The target is a helix-turn-helix type 11 domain-containing protein from the Terrabacteria group.

Target sequence: MDGGEDAQGANDDISKCNNCTLDCTLEELTLLRLLVSEPTMTQKQLAEALGVSERTVKTRTVDLQTRQLLHREGGRRNGRWVVPSVVQDELGVAG

Starting nanobody, numbered sequentially along the chain: QVQLVESGGGLVQAGGSLRLSCAASGSTGIVLLNGWYRQAPGKQRELVAVIFSNGVTYYADSVEGRSTISSDNAKNTVYLQLSSLKPEDTAVYYCNAVMRYRYNPYEINFYWGQGTQVTVSS

Predicted starting complex, target first:
Amino acid sequence: MDGGEDAQGANDDISKCNNCTLDCTLEELTLLRLLVSEPTMTQKQLAEALGVSERTVKTRTVDLQTRQLLHREGGRRNGRWVVPSVVQDELGVAG
Amino acid sequence: QVQLVESGGGLVQAGGSLRLSCAASGSTGIVLLNGWYRQAPGKQRELVAVIFSNGVTYYADSVEGRSTISSDNAKNTVYLQLSSLKPEDTAVYYCNAVMRYRYNPYEINFYWGQGTQVTVSS
Repeated sequence: MDGGEDAQGANDDISKCNNCTLDCTLEELTLLRLLVSEPTMTQKQLAEALGVSERTVKTRTVDLQTRQLLHREGGRRNGRWVVPSVVQDELGVAG
Repeated sequence: QVQLVESGGGLVQAGGSLRLSCAASGSTGIVLLNGWYRQAPGKQRELVAVIFSNGVTYYADSVEGRSTISSDNAKNTVYLQLSSLKPEDTAVYYCNAVMRYRYNPYEINFYWGQGTQVTVSS
């Protein structure tokens, strides 16, 4: 009878999501969530929104990209940020 | 033009509680997020809590479990409830808002309040 703890299938989707442990700081979570809503924000706009330097934003976005929590698409003129859908799910989006 | 005004700061005994308010006035756009920051003397400003337009919240570890950020859209006001206050919570608390204009979706605007002092005595 009972359901168990086992079972929601294999964890293949988790391994495909790049070991999606969102071990993120508040600042990283805020940045990711903002980019889900506004994927075309520039590093300057992010710096102003988050109250930090552009250098800090660059460091954070590079780190998040290295960790496969964020990537950039498009050309130099109209690039946009992408937060992978599995990461969006782990951000705990409600509503 | 939007202005943010913080209130609710003051002197409080350790273990006490305060409710900070951030009232927005003027022609607001679509709010993307509201945040509360604090800056203690000699330290860098740090993010304390954030609320997004869909109600999602995040908190700094230093205040998690002791703080609640909430919004009241009818009053254009965001609150930060602080409880179990400690002397290390002493700081100037600032609110901010990040907004998008509906006339030009490429414009993101940023507003910061002037700050409200919180002092926690032992």

Every structure and effect reported here comes from computational prediction rather than measurement.

For the V50A+F110L variant, binding to the target probably deteriorates. In the starting binder, Val50 (CDR2) rests on target Thr30, and Phe110 (CDR3) covers target Met41, Gln45, Glu48 and Ala49. Both mutations remove nonpolar surface, but the variant has no reliable pose from which to explain the loss. The starting design is kept.

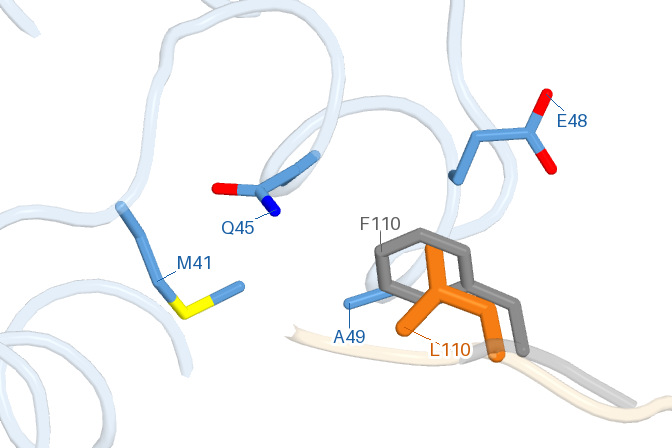
F110L beside target Met41, Gln45, Glu48 and Ala49, with the old side chain gray, the new one orange and target residues blue. In every panel, a dashed line is a polar contact in that particular model; only those that persist from model to model count as bonds in the text.

Following N54D in CDR2, the complex is predicted to be far more stable. Binder Asn54 hydrogen-bonds to target Arg33, whereas the similarly sized Asp54 forms a salt bridge with it. Binder Tyr58 also gains a hydrogen bond to this arginine. Charge pairing likely explains the gain, and N54D is carried forward.

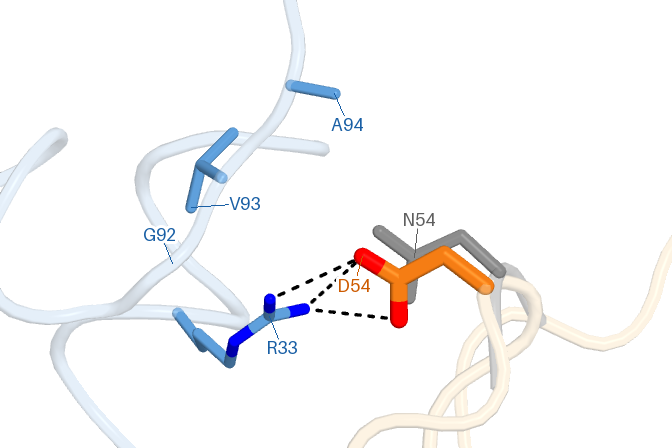
N54D with target Arg33, Gly92, Val93 and Ala94.

F52Y+R100H is predicted to bind far worse than the best design so far and is discarded. Binder Phe52 (CDR2) lies against target Thr30 and Arg33, and binder Arg100 (CDR3) pairs with target Glu38. Histidine, shorter and mostly uncharged, may fail to sustain that salt bridge, but the pose is too uncertain to show what either new residue does.

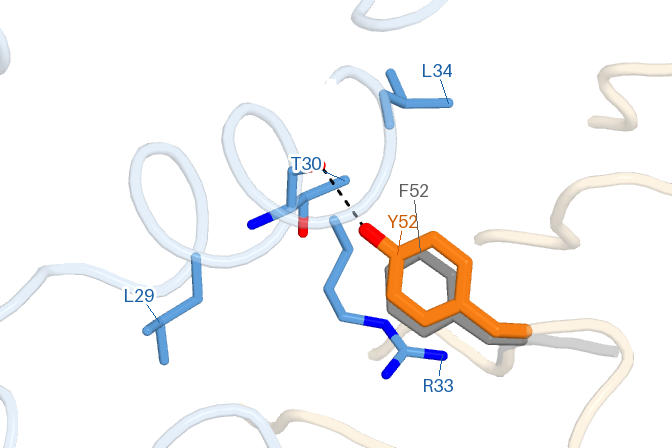
F52Y with target Leu29, Thr30, Arg33 and Leu34.

F52I+V98S is expected to make the nanobody a much poorer binder and is not retained. Binder Ile52 reaches target Arg33 but no longer Thr30, while Ser98 in CDR3 only grazes target Ala49, which valine packs against. Binder Val56 and Tyr58 also lose their contacts with Arg33. Reduced nonpolar packing at either mutated site could be responsible.

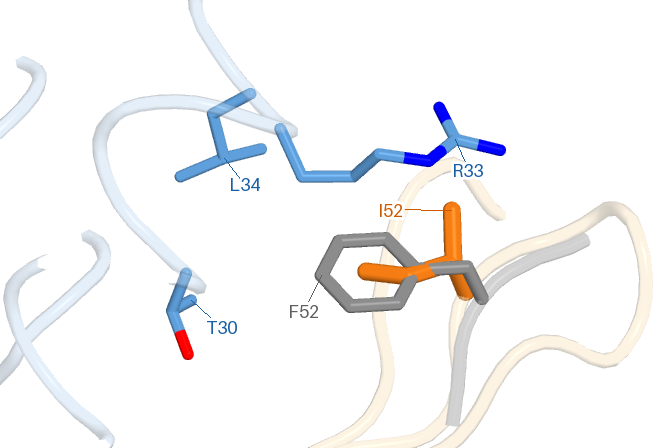
F52I with target Thr30, Arg33 and Leu34.

When Y58M+R100K is introduced, the modelled complex is tighter. In CDR2, Met58 gives up the tyrosine's contacts with target Arg33 and the Leu91 backbone, but keeps target Leu26 and Leu29 and adds Thr30. A flexible nonpolar chain plausibly suits this leucine-rich helix face. Binder Lys100 preserves the salt bridge to target Glu38 and also packs against it. Their contributions cannot be separated, and both are carried forward.

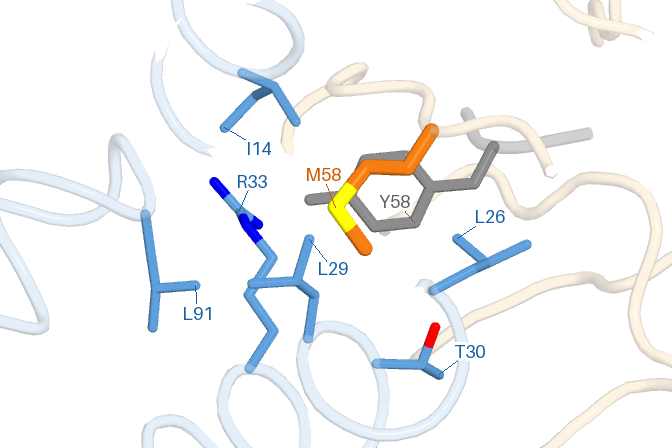
Y58M with target Leu26, Leu29, Thr30, Arg33 and Leu91.

For the V56G+F110A variant, binding probably persists about unchanged, so neither mutation is adopted. Gly56 in CDR2 nearly loses contact with target Arg33, and binder Ala110 retains only Glu48 of the target residues under the phenylalanine. New backbone hydrogen bonds, from binder Leu47 to target Glu27 and binder Tyr106 to target Gln45, may compensate.

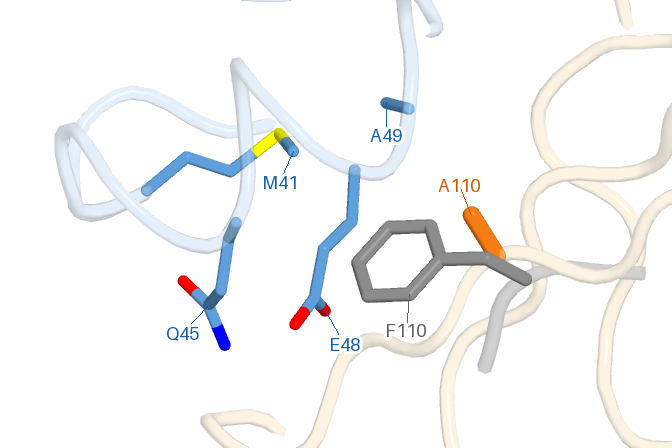
F110A with target Met41, Gln45, Glu48 and Ala49.

Following L33G+F110L, the predicted complex is much less stable, and the pair is dropped. Binder Leu33 in CDR1 packs against target Leu34, whereas glycine makes no lasting contact and may loosen the loop. Binder Leu110 keeps target Glu48 and Ala49 but releases Met41 and Gln45. Either mutation could account for the decline.

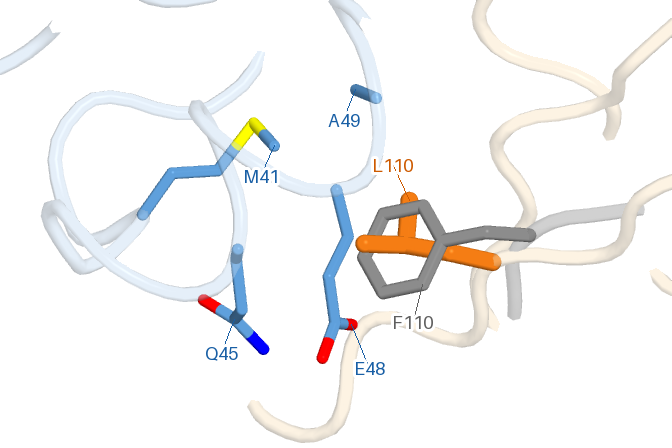
F110L, from L33G+F110L, with target Met41, Gln45, Glu48 and Ala49.

L33D+F110L also falls far below the best design so far in predicted binding and is set aside. Binder Asp33 only brushes target Thr30 and Leu34, and a charge beside this largely nonpolar surface may be costly. Binder Leu110 again contacts only target Glu48 and Ala49, while framework Leu47 loses target Glu27 and Thr30.

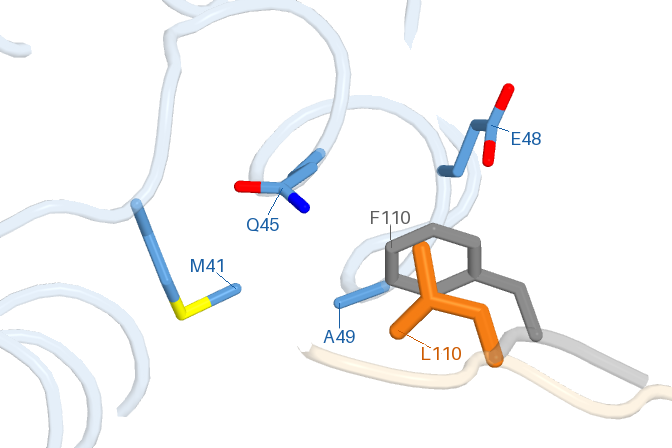
F110L, from L33D+F110L, with target Met41, Gln45, Glu48 and Ala49.

L33A+F110A is predicted to yield a better binder and is carried forward. Binder Ala33 scarcely reaches target Leu34, Ala110 contacts only target Glu48 and Ala49, and framework Tyr37 loses target Leu50. These diminished contacts do not explain the gain. They do suggest that neither large side chain is essential, so the preceding losses may reflect the particular replacements: glycine or aspartate at 33, or leucine at 110.

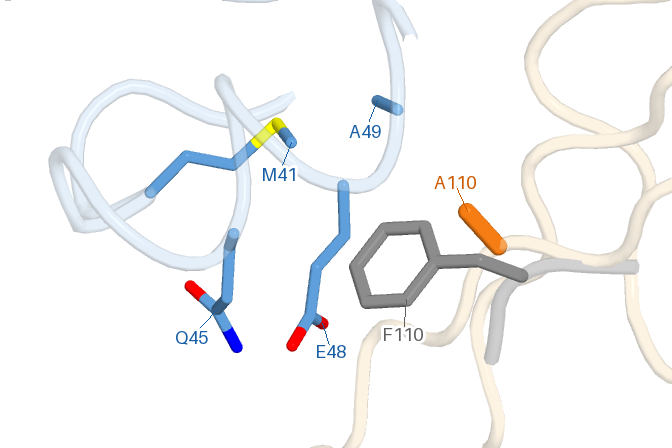
F110A, from L33A+F110A, with target Met41, Gln45, Glu48 and Ala49.

When Y59W+I108R is introduced, the computed complex is about as tight, and the pair is not adopted. Binder position 59 in CDR2 only skims target Leu26 with either ring. In CDR3, Ile108 packs against target Glu38 and Met41, whereas Arg108 finds no steady partner. That packing appears dispensable, or is offset by new contacts from binder Leu32 and Leu47.

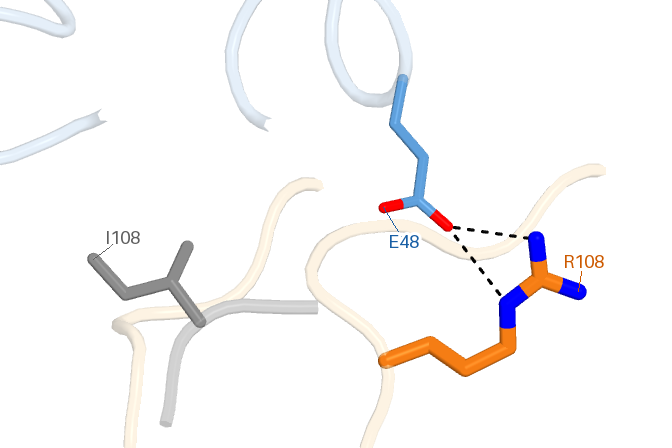
I108R near target Glu48, with the old binder laid onto the new pose.

For the F52T+M58F variant, binding probably deteriorates sharply, and both mutations are discarded. Binder Phe58 contacts target Leu26, Leu29 and Arg33, as Met58 does in the best design so far. Binder Thr52 gains a hydrogen bond to Arg33 but, like Ile52, loses target Thr30. This points toward a need for the phenyl ring at 52, although a cost from the rigid Phe58 cannot be excluded.

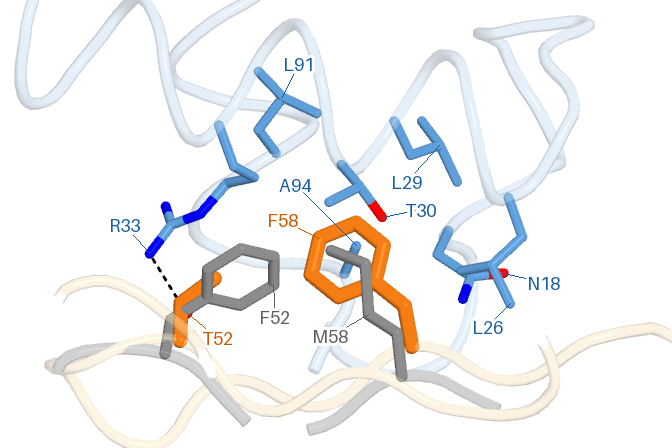
F52T+M58F with target Leu26, Leu29, Thr30 and Arg33.

Following Y106H in CDR3, the complex is predicted to be about equally stable, so tyrosine stays. Binder Tyr106 has no persistent target contact, while His106 makes a backbone hydrogen bond to target Gln45. The side chain here seems to matter little.

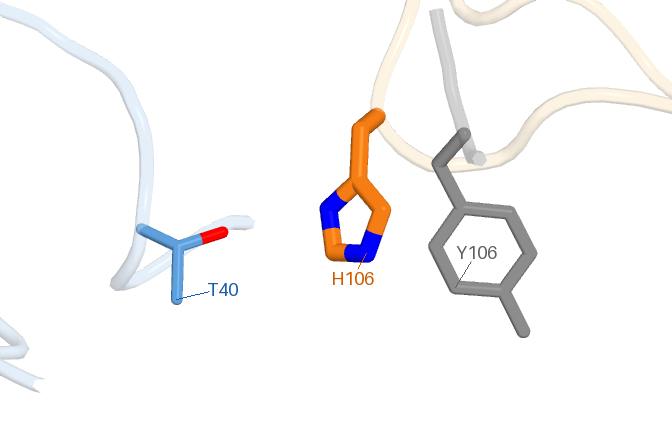
Y106H near target Thr40.

K100Y+A110N is computed to bind far more weakly than the best design so far and is dropped. Binder Tyr100 lacks the charge for a salt bridge and hardly meets target Glu38. Binder Asn110 hydrogen-bonds to the backbone of target Glu48 and Ala49, but binder Asn96 and Trp112 lose their own bonds to that backbone. The broken ion pair and the displaced hydrogen bonds are both plausible causes.

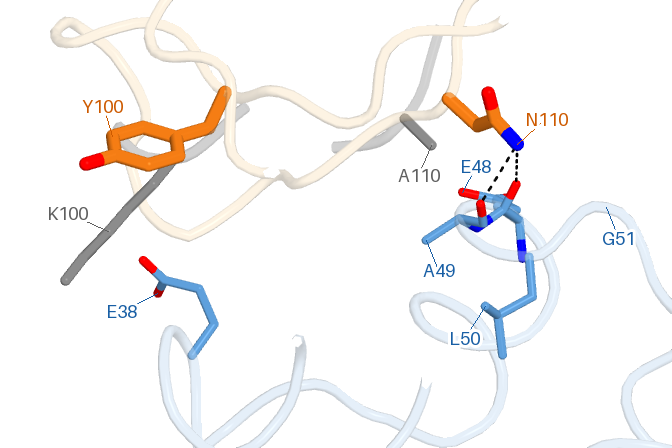
K100Y+A110N with target Glu38, Glu48, Ala49, Leu50 and Gly51.

V56Q is expected to leave the binder essentially unchanged in strength and is not kept. Binder Gln56 replaces the valine's packing on target Arg33 with hydrogen bonds to that residue and the target Leu91 backbone, while binder Met58 loses target Leu29. The new bonds may merely repay the lost packing and the cost of shedding water.

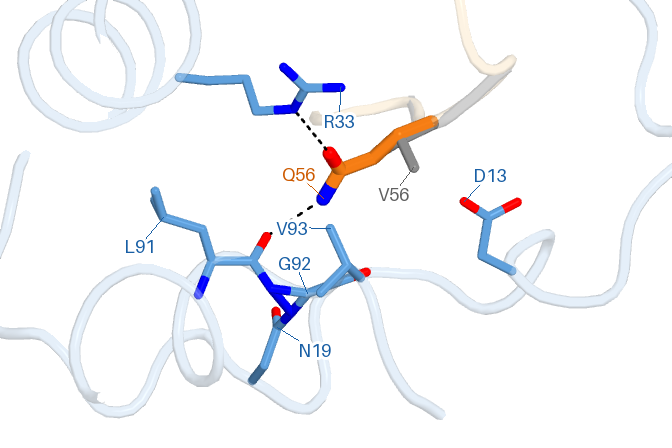
V56Q with target Arg33, Leu91 and Gly92, with the old binder laid onto the new pose.

When I108H is introduced, the modelled complex is scarcely different in strength, and isoleucine is retained. Binder His108 leaves target Glu38 and Met41 to pack against and hydrogen-bond with target Glu48. Together with the Arg108 variant, this suggests that the position tolerates varied chemistry.

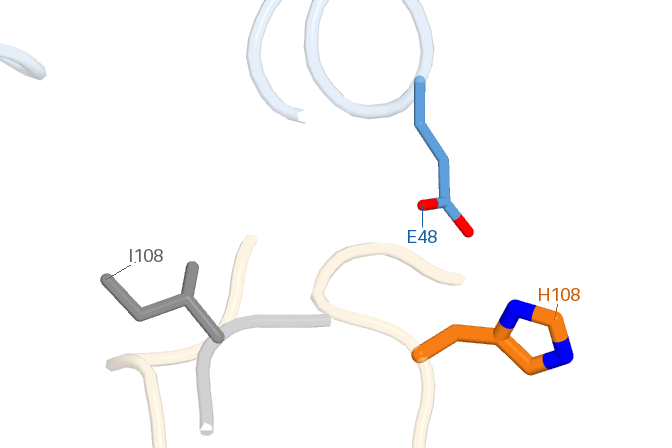
I108H near target Glu48, with the old binder laid onto the new pose.

For the V50Y variant, binding probably deteriorates greatly, so valine stays. Binder Val50 makes only marginal contact with target Leu26 and Thr30. Tyr50 packs against Thr30, but framework Leu47 loses target Glu27. Although binder Tyr37 and Phe52 gain contacts, the bulky ring may disturb the fit against this helix.

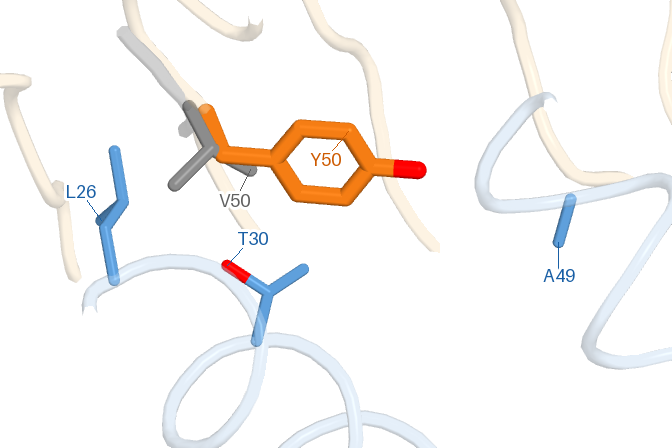
V50Y with target Leu26, Thr30 and Ala49.

Following M58L+Y101D, predicted stability is about the same, and the pair is not adopted. The pose shifts, and binder Leu58 keeps target Leu26 but loses Leu29 and Arg33, while framework Leu47 gains target Thr30. Position 101 in CDR3 has no stable target contact before or after. Leucine thus appears an acceptable nonpolar substitute at 58.

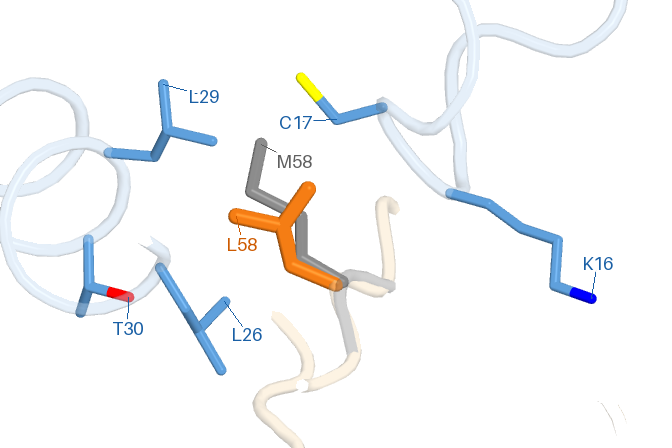
M58L with target Leu26, Leu29 and Thr30, with the old binder laid onto the new pose.

V56I is roughly equivalent to the best design so far in predicted binding and is not retained. Binder Ile56 lies against target Arg33 just as valine does, and its extra carbon finds no new partner. With the glycine and glutamine variants, this marks position 56 as permissive.

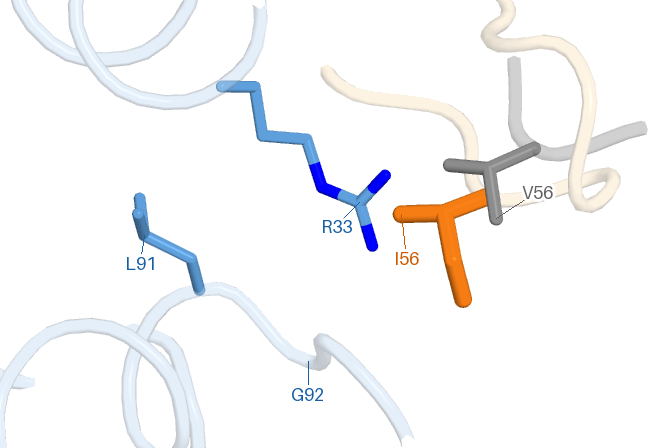
V56I with target Arg33, Leu91 and Gly92.

D54V+N96Y is predicted to produce a much poorer binder and is discarded. Binder Val54 cannot form the salt bridge with target Arg33, and Tyr96 in CDR3 loses the asparagine's hydrogen bond to the target Ala49 backbone. Binder Trp112 also loses its bond to target Glu48. The earlier N54D gain implicates the lost charge, though Tyr96 may contribute.

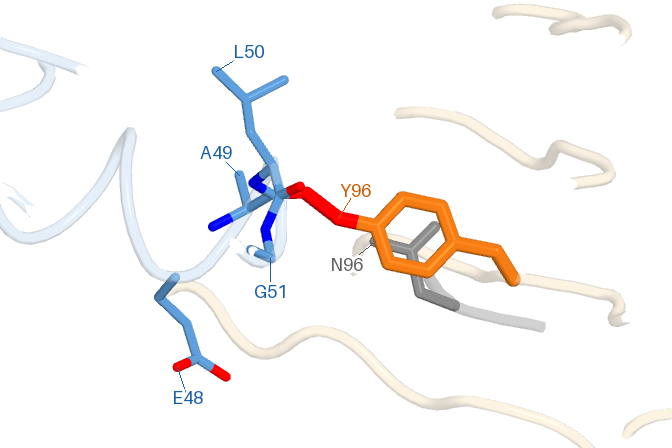
N96Y with target Glu48, Ala49, Leu50 and Gly51.

The best design overall is L33A+N54D+Y58M+R100K+F110A, which has a confidently modelled interface and is predicted to bind far better than the starting nanobody.

Final sequence: QVQLVESGGGLVQAGGSLRLSCAASGSTGIVLANGWYRQAPGKQRELVAVIFSDGVTMYADSVEGRSTISSDNAKNTVYLQLSSLKPEDTAVYYCNAVMKYRYNPYEINAYWGQGTQVTVSS

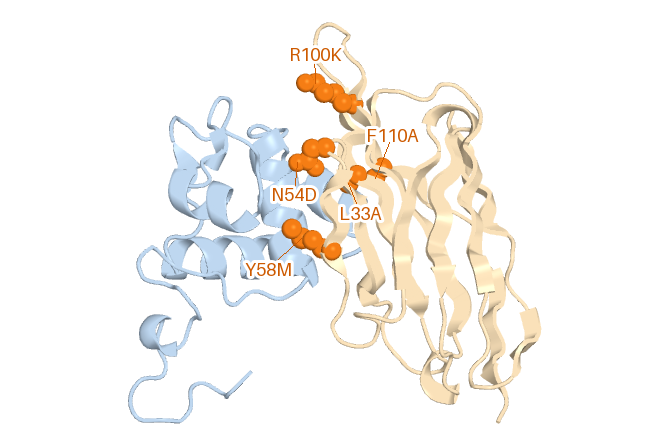
The final complex, with the target pale blue, the binder pale orange and side chains that differ from the start as orange spheres.

The predictions favor a binder that pairs with the target's charges and packs against the helix between Leu26 and Arg33. The clearest preference is for aspartate at binder position 54, opposite target Arg33. A lysine or arginine at binder position 100, opposite target Glu38, is also favored, though that evidence comes from paired mutations. On the helix, the predictions favor binder Phe52 over target Thr30 and Arg33, methionine or leucine at 58 near target Leu26, and a compact valine at 50. At target Glu48 to Gly51, they favor keeping the backbone hydrogen bonds made by binder Asn96 and Trp112, alongside nonpolar Val98.

Alanine at binder positions 33 and 110 is favored as a pair, while positions 56, 59, 101, 106 and 108 tolerate the substitutions tried. The predictions argue against tyrosine at 50 and against losing either salt bridge. Less certainly, because each came with another mutation, they disfavor replacing Phe52, Asn96 or Val98, alanine at 50, glycine or aspartate at 33, and leucine or asparagine at 110. Extra contacts or hydrogen bonds alone do not reliably improve predicted binding.